The target is a bacterial PRC-barrel domain-containing protein. The site is a patch of strands and loops with a helix at its edge, and the binder is a nanobody, numbered sequentially along its chain rather than by an antibody scheme. All structures and outcomes here come from computation, not experiment.

Target sequence: MRLSDENLRGRTVIGSDGRAVGEIAALFLDSDTWSLESLRVKLRKDIADELGASRTMFHAGIVEIPVRLIQSVADAVVLSVPVGGLRDVLPGEGEPASAH

Starting nanobody: QVQLQESGGGLVQAGGSLRLSCAASGRTFSDYDMGWFRQAPGKEREFVATVLSDDGTLVYADFVKGRFTLSRDNAKNMVYLQMNSLKPEDTAVYYCGAVEPGGSIFKPEEYDYWGQGTQVTVSS

Predicted starting complex, target first:
């Protein structure tokens, strides 16, 4: 299946748990390889508020999701991680959302 | 305060079609994500398809892609599941369910309301 930026922009992103995350606002490509690297996703307000309670980066309501987290692309884009898991994987891989 | 009523089930030959309907009363249609699950004897309730209330996005389970079409009619507070190219393994009780936006559409235990179910039987 061939995808375009027009087709992908506005699509709803869903976590592996089935919760709607938000919608795709932009695509980012590697300038050397021309491969898609990540998606800018405008978060649903309830998701931004929920995740923002533990990580302030989510307060902006916009996140960048690397394509390696995409499980499938159809009318919706489904991620390989649940919505809550975004706290653990974004930004900067390996940095936990909270360690106390 | 939400009631869901399924209809349209029945006996059909393999390769045939059925259209399931789910009528919602109250404010459910505009406030909830609406979808279908199915349950065959001895199996867990299985996600089939859901339409999101926010923007009408359709989400299908992998096994039904291309054969079933989910749609909704806001004026009538109806959700429809058009099932084509039916196979004996599609035999199950089909349930209409409603979940608040932002809830997990894949997890039946998170759905707030269910209909009584309608039997679909596909014979060879």
């Amino acid at each position: 299946m061939r995808l375009s930026d027009e087709n992908l922009r506005g699509r709803t992103v869903i976590g592996s748990d089935g919760r709607a995350v938000g919608e795709i606002a932009a695509l980012f490509l590697d300038s050397d390889t021309w491969s898609l690297e990540s998606l800018r996703v405008k978060l649903r307000k309830d998701i931004a508020d929920e995740l923002g309670a533990s990580r302030t980066m989510f307060h902006a309501g916009i996140v960048e999701i690397p394509v390696r987290l995409i499980q499938s692309v159809a009318d919706a884009v489904v991620l390989s991680v649940p919505v809550g898991g975004l706290r653990d994987v974004l930004p900067g891989e390996g940095e936990p959302a909270s360690a106390h | 305060q939400v009631q869901l009523q399924e209809s349209g089930g029945g006996l059909v030959q393999a390769g045939g079609s059925l259209r399931l309907s789910c009528a919602a009363s109250g404010r459910t249609f505009s406030d909830y994500d609406m979808g279908w699950f199915r349950q065959a004897p001895g199996k867990e309730r299985e996600f089939v398809a859901t339409v999101l209330s926010d923007d009408g996005t359709l989400v299908y389970a992998d096994f039904v892609k291309g054969r079933f079409t989910l749609s909704r009619d806001n004026a009538k507070n109806m959700v429809y599941l058009q099932m084509n190219s039916l196979k004996p393994e599609d035999t199950a009780v089909y349930y209409c369910g409603a979940v608040e936006p932002g809830g997990s559409i894949f997890k039946p235990e998170e759905y707030d309301y269910w209909g009584q179910g309608t039997q679909v039987t596909v014979s060879s």

The nanobody begins with CDR2 against target Thr12, Arg44, Asp75 and Ala76, and CDR3 along the target loop from Ser16 to Arg19. Each variant is compared with the parent, the best design so far. Mutations are always in the nanobody.

The predicted affinity of the Pro101→Glu variant, set against the parent, comes out behind. This CDR3 proline only grazes target Arg44, whereas glutamate rests against it and forms a salt bridge. However, nanobody Leu58 loses its backbone hydrogen bond to target Asp75. Proline restricts the backbone, and that restraint may be worth more than the new charge pair.

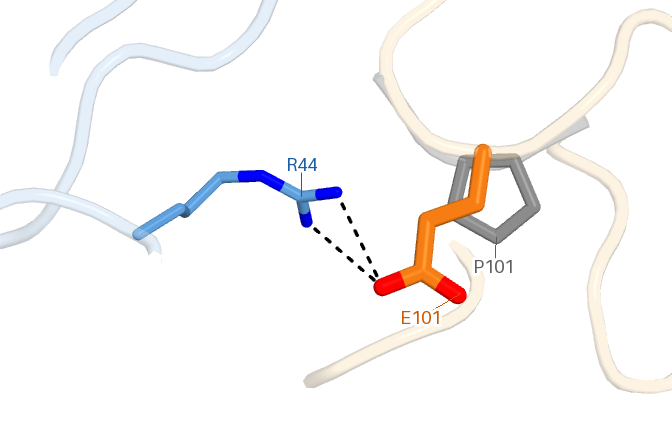
Pro101→Glu beside target Arg44, with the old side chain in gray, the new one in orange and target residues in blue. In every panel, a dashed line is a polar contact in that particular model; the text follows the consensus of the predictions, so the two can differ.

With Phe106→Ile, the nanobody is predicted to bind much worse. The CDR3 phenylalanine lies against target Ser16 and Gly18, and with isoleucine no reliable binding pose emerges. Glycine leaves its backbone exposed, a surface that a flat ring probably covers better than a branched chain.

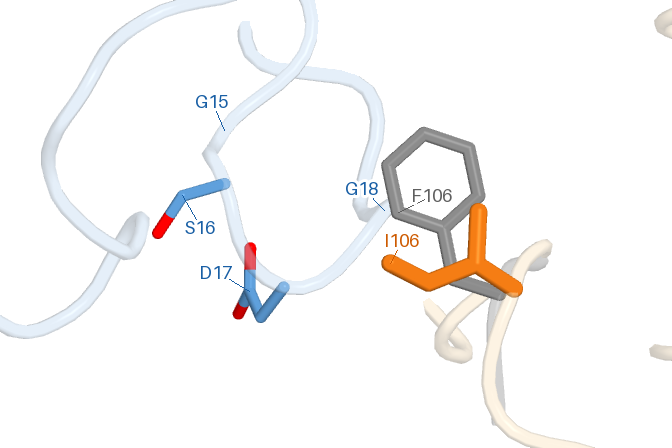
Phe106→Ile laid onto the parent's pose, with target Gly15, Ser16, Asp17 and Gly18.

Phe106→Lys is predicted to reduce affinity sharply. Lysine might seem a good partner for nearby target Asp17, but the model cannot place this variant convincingly. A flexible, charged chain appears to be no substitute for the ring over Ser16 and Gly18.

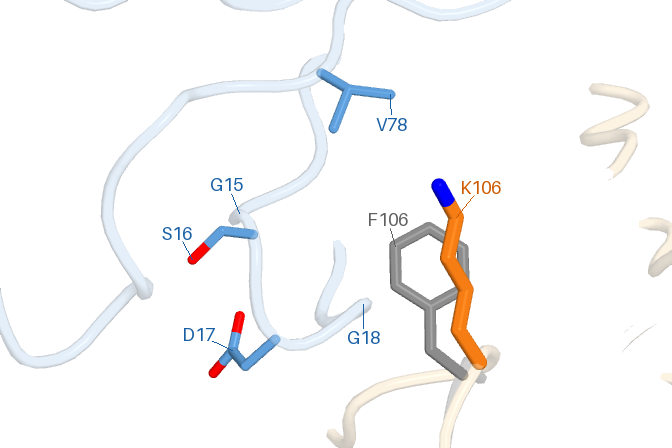
Phe106→Lys laid onto the parent's pose, with target Gly15 to Gly18 and Val78.

Gly103→Arg helps binding in the model, and this variant becomes the parent. Both glycine and arginine merely brush target Gly18 and Arg19, so the contacts do not explain the gain. Replacing glycine may make CDR3 less floppy.

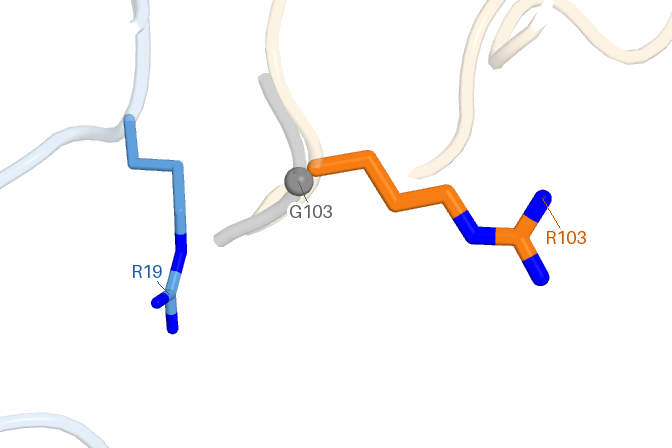
Gly103→Arg near target Arg19.

The computed affinity of the Asp54→Glu variant comes out ahead, and the mutation is carried forward. Either acid at this CDR2 position forms a salt bridge with target Arg44. Glutamate is longer by one methylene group, which plausibly lets the charges meet with less strain.

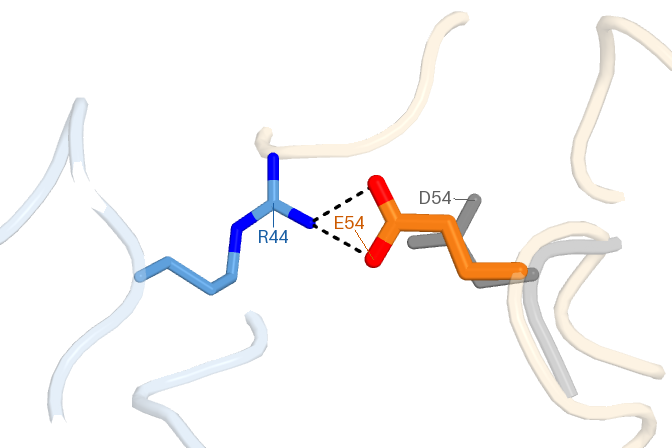
Asp54→Glu with target Arg44.

The variant combining Gly56→Lys, Val59→Ile, Ile105→Tyr and Lys107→Asn is predicted to bind far worse. Positions 56 and 107 lose their faint contacts with target Asp75 and Asp17, respectively, while Ile59 sits against target Ile14 as valine did. Tyr105 keeps the packing and backbone hydrogen bond with target Gly18 and also reaches Ile14. Elsewhere, nanobody Leu58 loses both its hydrogen bond and its packing with Asp75. That loosening may matter, but the cost cannot be assigned to any one mutation.

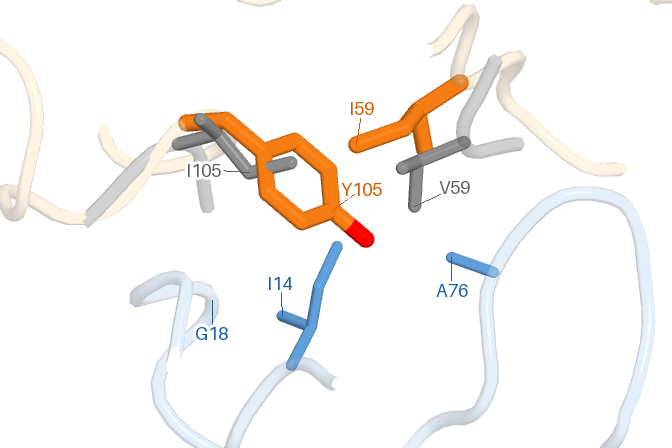
Ile105→Tyr and Val59→Ile with target Ile14, Gly18 and Ala76.

Leu52→Asp is expected to weaken binding greatly. The CDR2 leucine rests on target Thr12, and the aspartate variant finds no dependable pose. It likely removes a nonpolar contact and puts a charge where shedding water is costly.

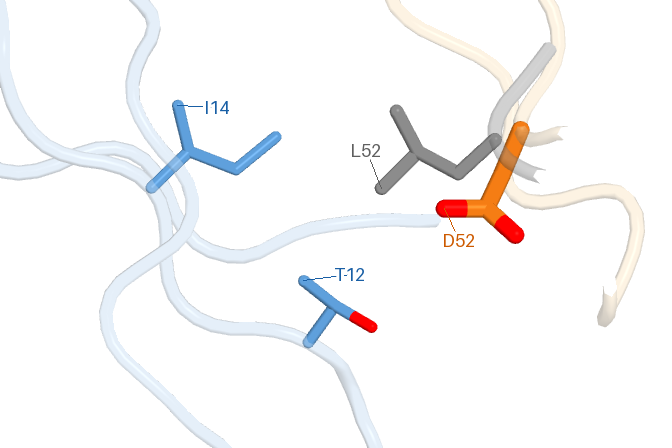
Leu52→Asp with target Thr12 and Ile14.

Ser53→Ala neither helps nor hurts modelled binding, so the parent stays. Neither residue makes a lasting contact with the target, and the serine hydroxyl seems dispensable.

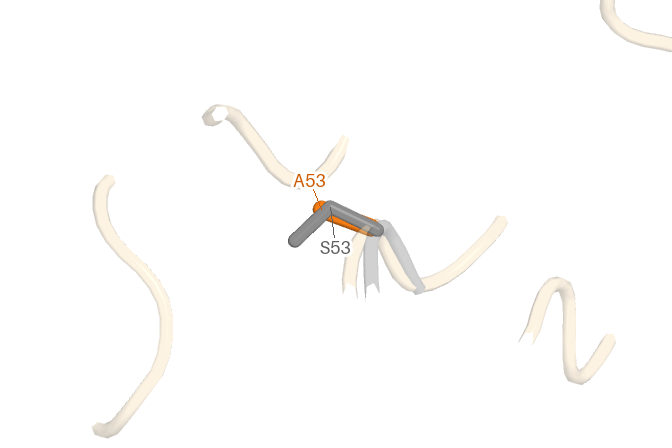
Ser53→Ala, with no target residue close enough to be drawn.

With Asp33→Asn, Ser53→Ala, Asp55→Asn and Glu100→Arg together, predicted affinity comes out ahead, and all four pass into the new parent. Positions 33, 53 and 100 stay clear of the target before and after. In CDR2, Asn55 retains aspartate's hydrogen bond to target Thr12 and adds one to target Glu23. An amide can donate to a carboxylate that aspartate would repel, so this is an appealing explanation. However, the set also removes other negative charges, which may suit an acidic target. Only Ser53→Ala has been tried alone, without apparent effect, so the gain belongs to the group.

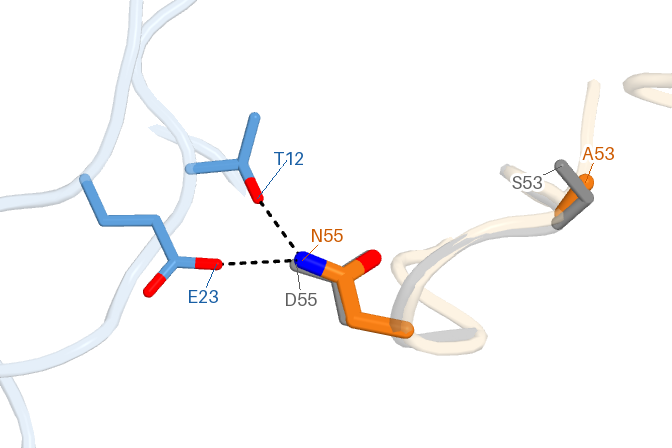
Asp55→Asn and Ser53→Ala with target Thr12 and Glu23.

The Gly102→Asp variant is predicted to bind about as well as the parent and is not kept. Glycine's backbone hydrogen bond to target Arg19 disappears, and the aspartate lands near the like charge of target Asp46. Both changes look unfavorable, so the contacts leave the even result unexplained.

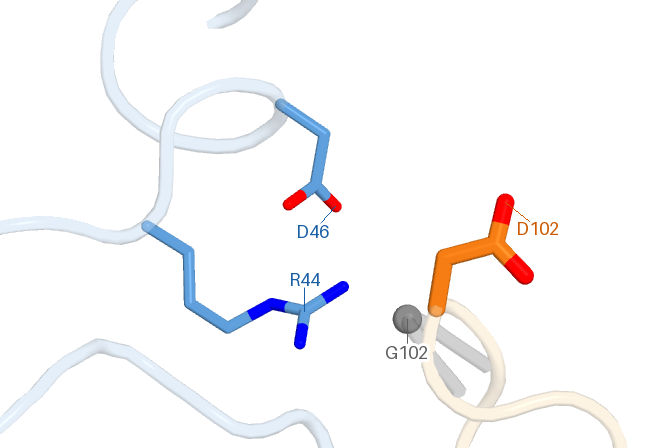
Gly102→Asp with target Arg44 and Asp46.

Pro101→Tyr is predicted to reduce affinity. Tyrosine lies against target Arg44, which proline hardly reaches. Glutamate and tyrosine thus both add contact and both fall behind, suggesting that proline's value lies in shaping CDR3.

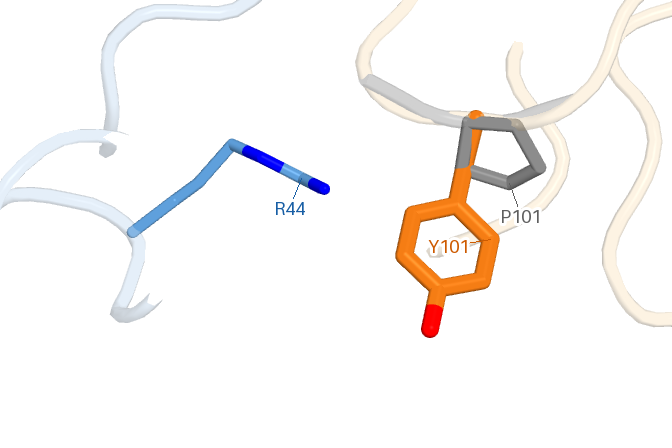
Pro101→Tyr beside target Arg44.

Thr57→Asn hurts computed binding. The CDR2 threonine hydrogen-bonds to target Thr12 and fits against Thr12, Asp75 and Ala76. Asparagine still touches Asp75 and Ala76, but bonds to the backbone of Thr12 and no longer packs against that residue. Its neighbors adjust: nanobody Asn55 trades target Glu23 for the backbone of target Gly10, and nanobody Leu58 gains a backbone hydrogen bond with Ala76. The new bonds apparently do not make up for threonine's close fit.

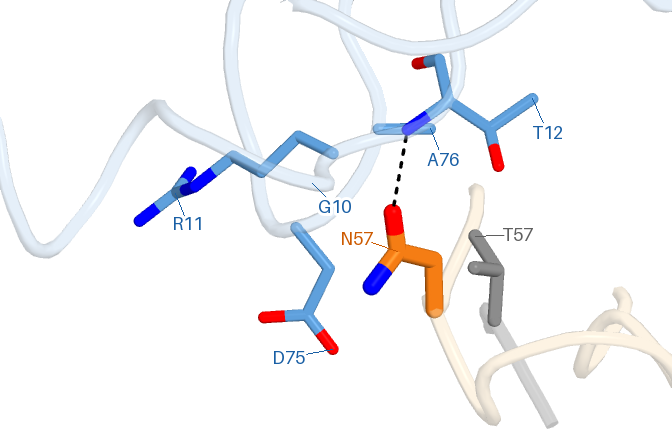
Thr57→Asn with target Gly10, Arg11, Thr12, Asp75 and Ala76.

The predicted affinity of the Thr57→Val variant comes out far behind. Valine has nearly threonine's shape and keeps its packing, but has no hydroxyl to bond with target Thr12. Nanobody Asn55 again loses target Glu23. Together with the milder loss for asparagine, this suggests that position 57 needs both shape and a polar group, with the hydrogen bond mattering more.

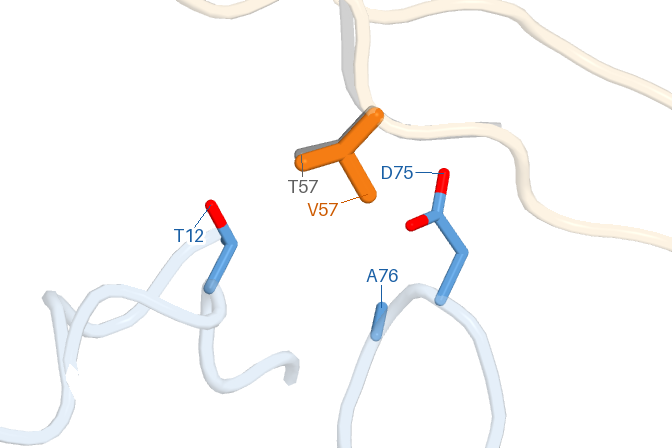
Thr57→Val with target Thr12, Asp75 and Ala76.

With Ser104→Arg, the nanobody is expected to bind worse. The CDR3 serine hydrogen-bonds to the backbone of target Asp17. Arginine gives this up for a salt bridge with Asp17 and packing against Asp17 and Arg19. A short link to the backbone may hold the loop better than a long, mobile side chain, which also brings positive charge close to target Arg19.

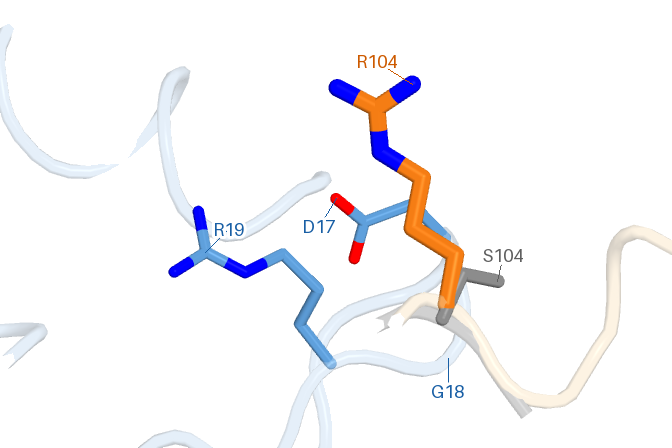
Ser104→Arg with target Asp17, Gly18 and Arg19.

Ile105→Gly is predicted to reduce affinity severely. Isoleucine covers target Gly18 while their backbones share a hydrogen bond, and the glycine variant yields no trustworthy pose. Glycine could in principle make the same bond, so the side chain probably supplies needed packing and steadies the backbone.

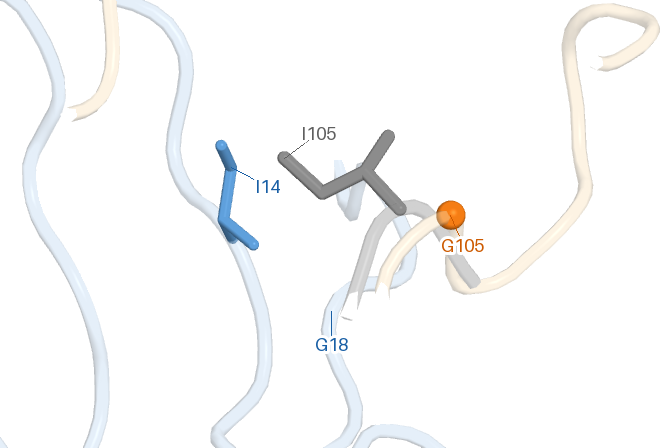
Ile105→Gly laid onto the parent's pose, with target Ile14 and Gly18.

Lys107→Arg leaves modelled binding about the same and is not adopted. Both side chains only skim target Asp17, consistent with a peripheral position where either positive residue will do.

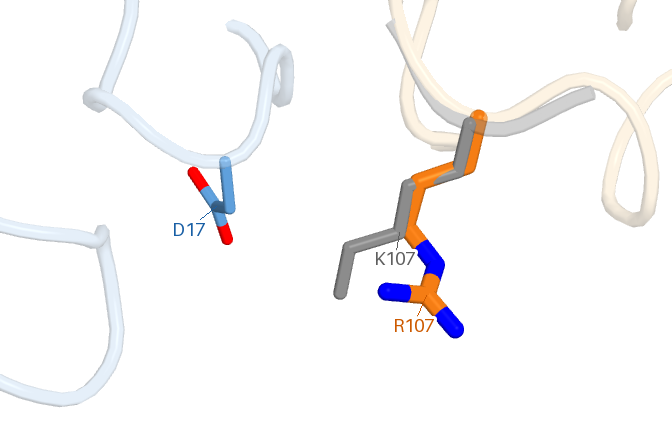
Lys107→Arg near target Asp17.

The computed affinity of the Phe106→Ser variant comes out far behind. In this parent the ring spans target Ser16, Asp17 and Gly18, and with serine no convincing pose remains. Nonpolar, charged and small polar replacements all fare similarly, which points to a need for the broad aromatic face.

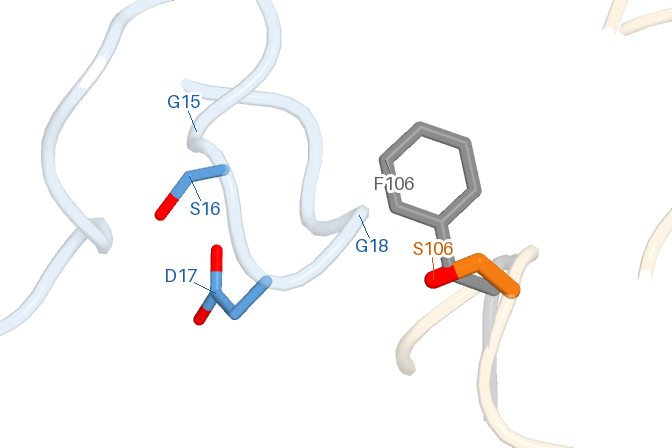
Phe106→Ser laid onto the parent's pose, with target Gly15, Ser16, Asp17 and Gly18.

The best design overall carries Asp33→Asn, Ser53→Ala, Asp54→Glu, Asp55→Asn, Glu100→Arg and Gly103→Arg. It is predicted to bind far better than the starting nanobody, and its interface is modelled with confidence.

Final nanobody: QVQLQESGGGLVQAGGSLRLSCAASGRTFSDYNMGWFRQAPGKEREFVATVLAENGTLVYADFVKGRFTLSRDNAKNMVYLQMNSLKPEDTAVYYCGAVRPGRSIFKPEEYDYWGQGTQVTVSS

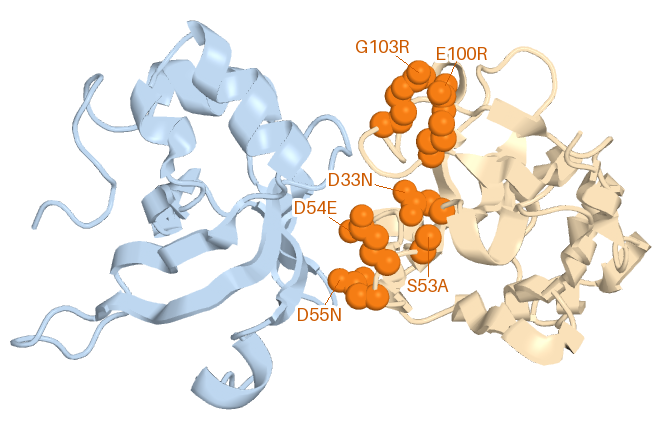
The final complex, with the target in pale blue, the nanobody in pale orange and the side chains that differ from the start as orange spheres.

For this target, the predictions favor a binder that holds two neighboring patches. Along the target loop from Ser16 to Gly18, CDR3 does best with an aromatic ring at 106, a substantial nonpolar side chain at 105 and a small hydrogen-bonding serine at 104. Proline at 101 and arginine at 103 are favored despite making little contact. Around target Thr12, CDR2 does best with nonpolar leucine at 52 and threonine at 57, beside the Leu58 backbone bond to target Asp75. Glutamate at 54 suits target Arg44, and asparagine at 55 reaches target Glu23, though its benefit is seen only in combination.

Positions 53, 102 and 107 tolerate the single changes tried. The predictions argue against losing the ring at 106, stripping the side chain from 105, putting an acid at 52 or removing the hydroxyl at 57. They also discourage trading Pro101 or Ser104 for a larger residue, even one that offers a new salt bridge.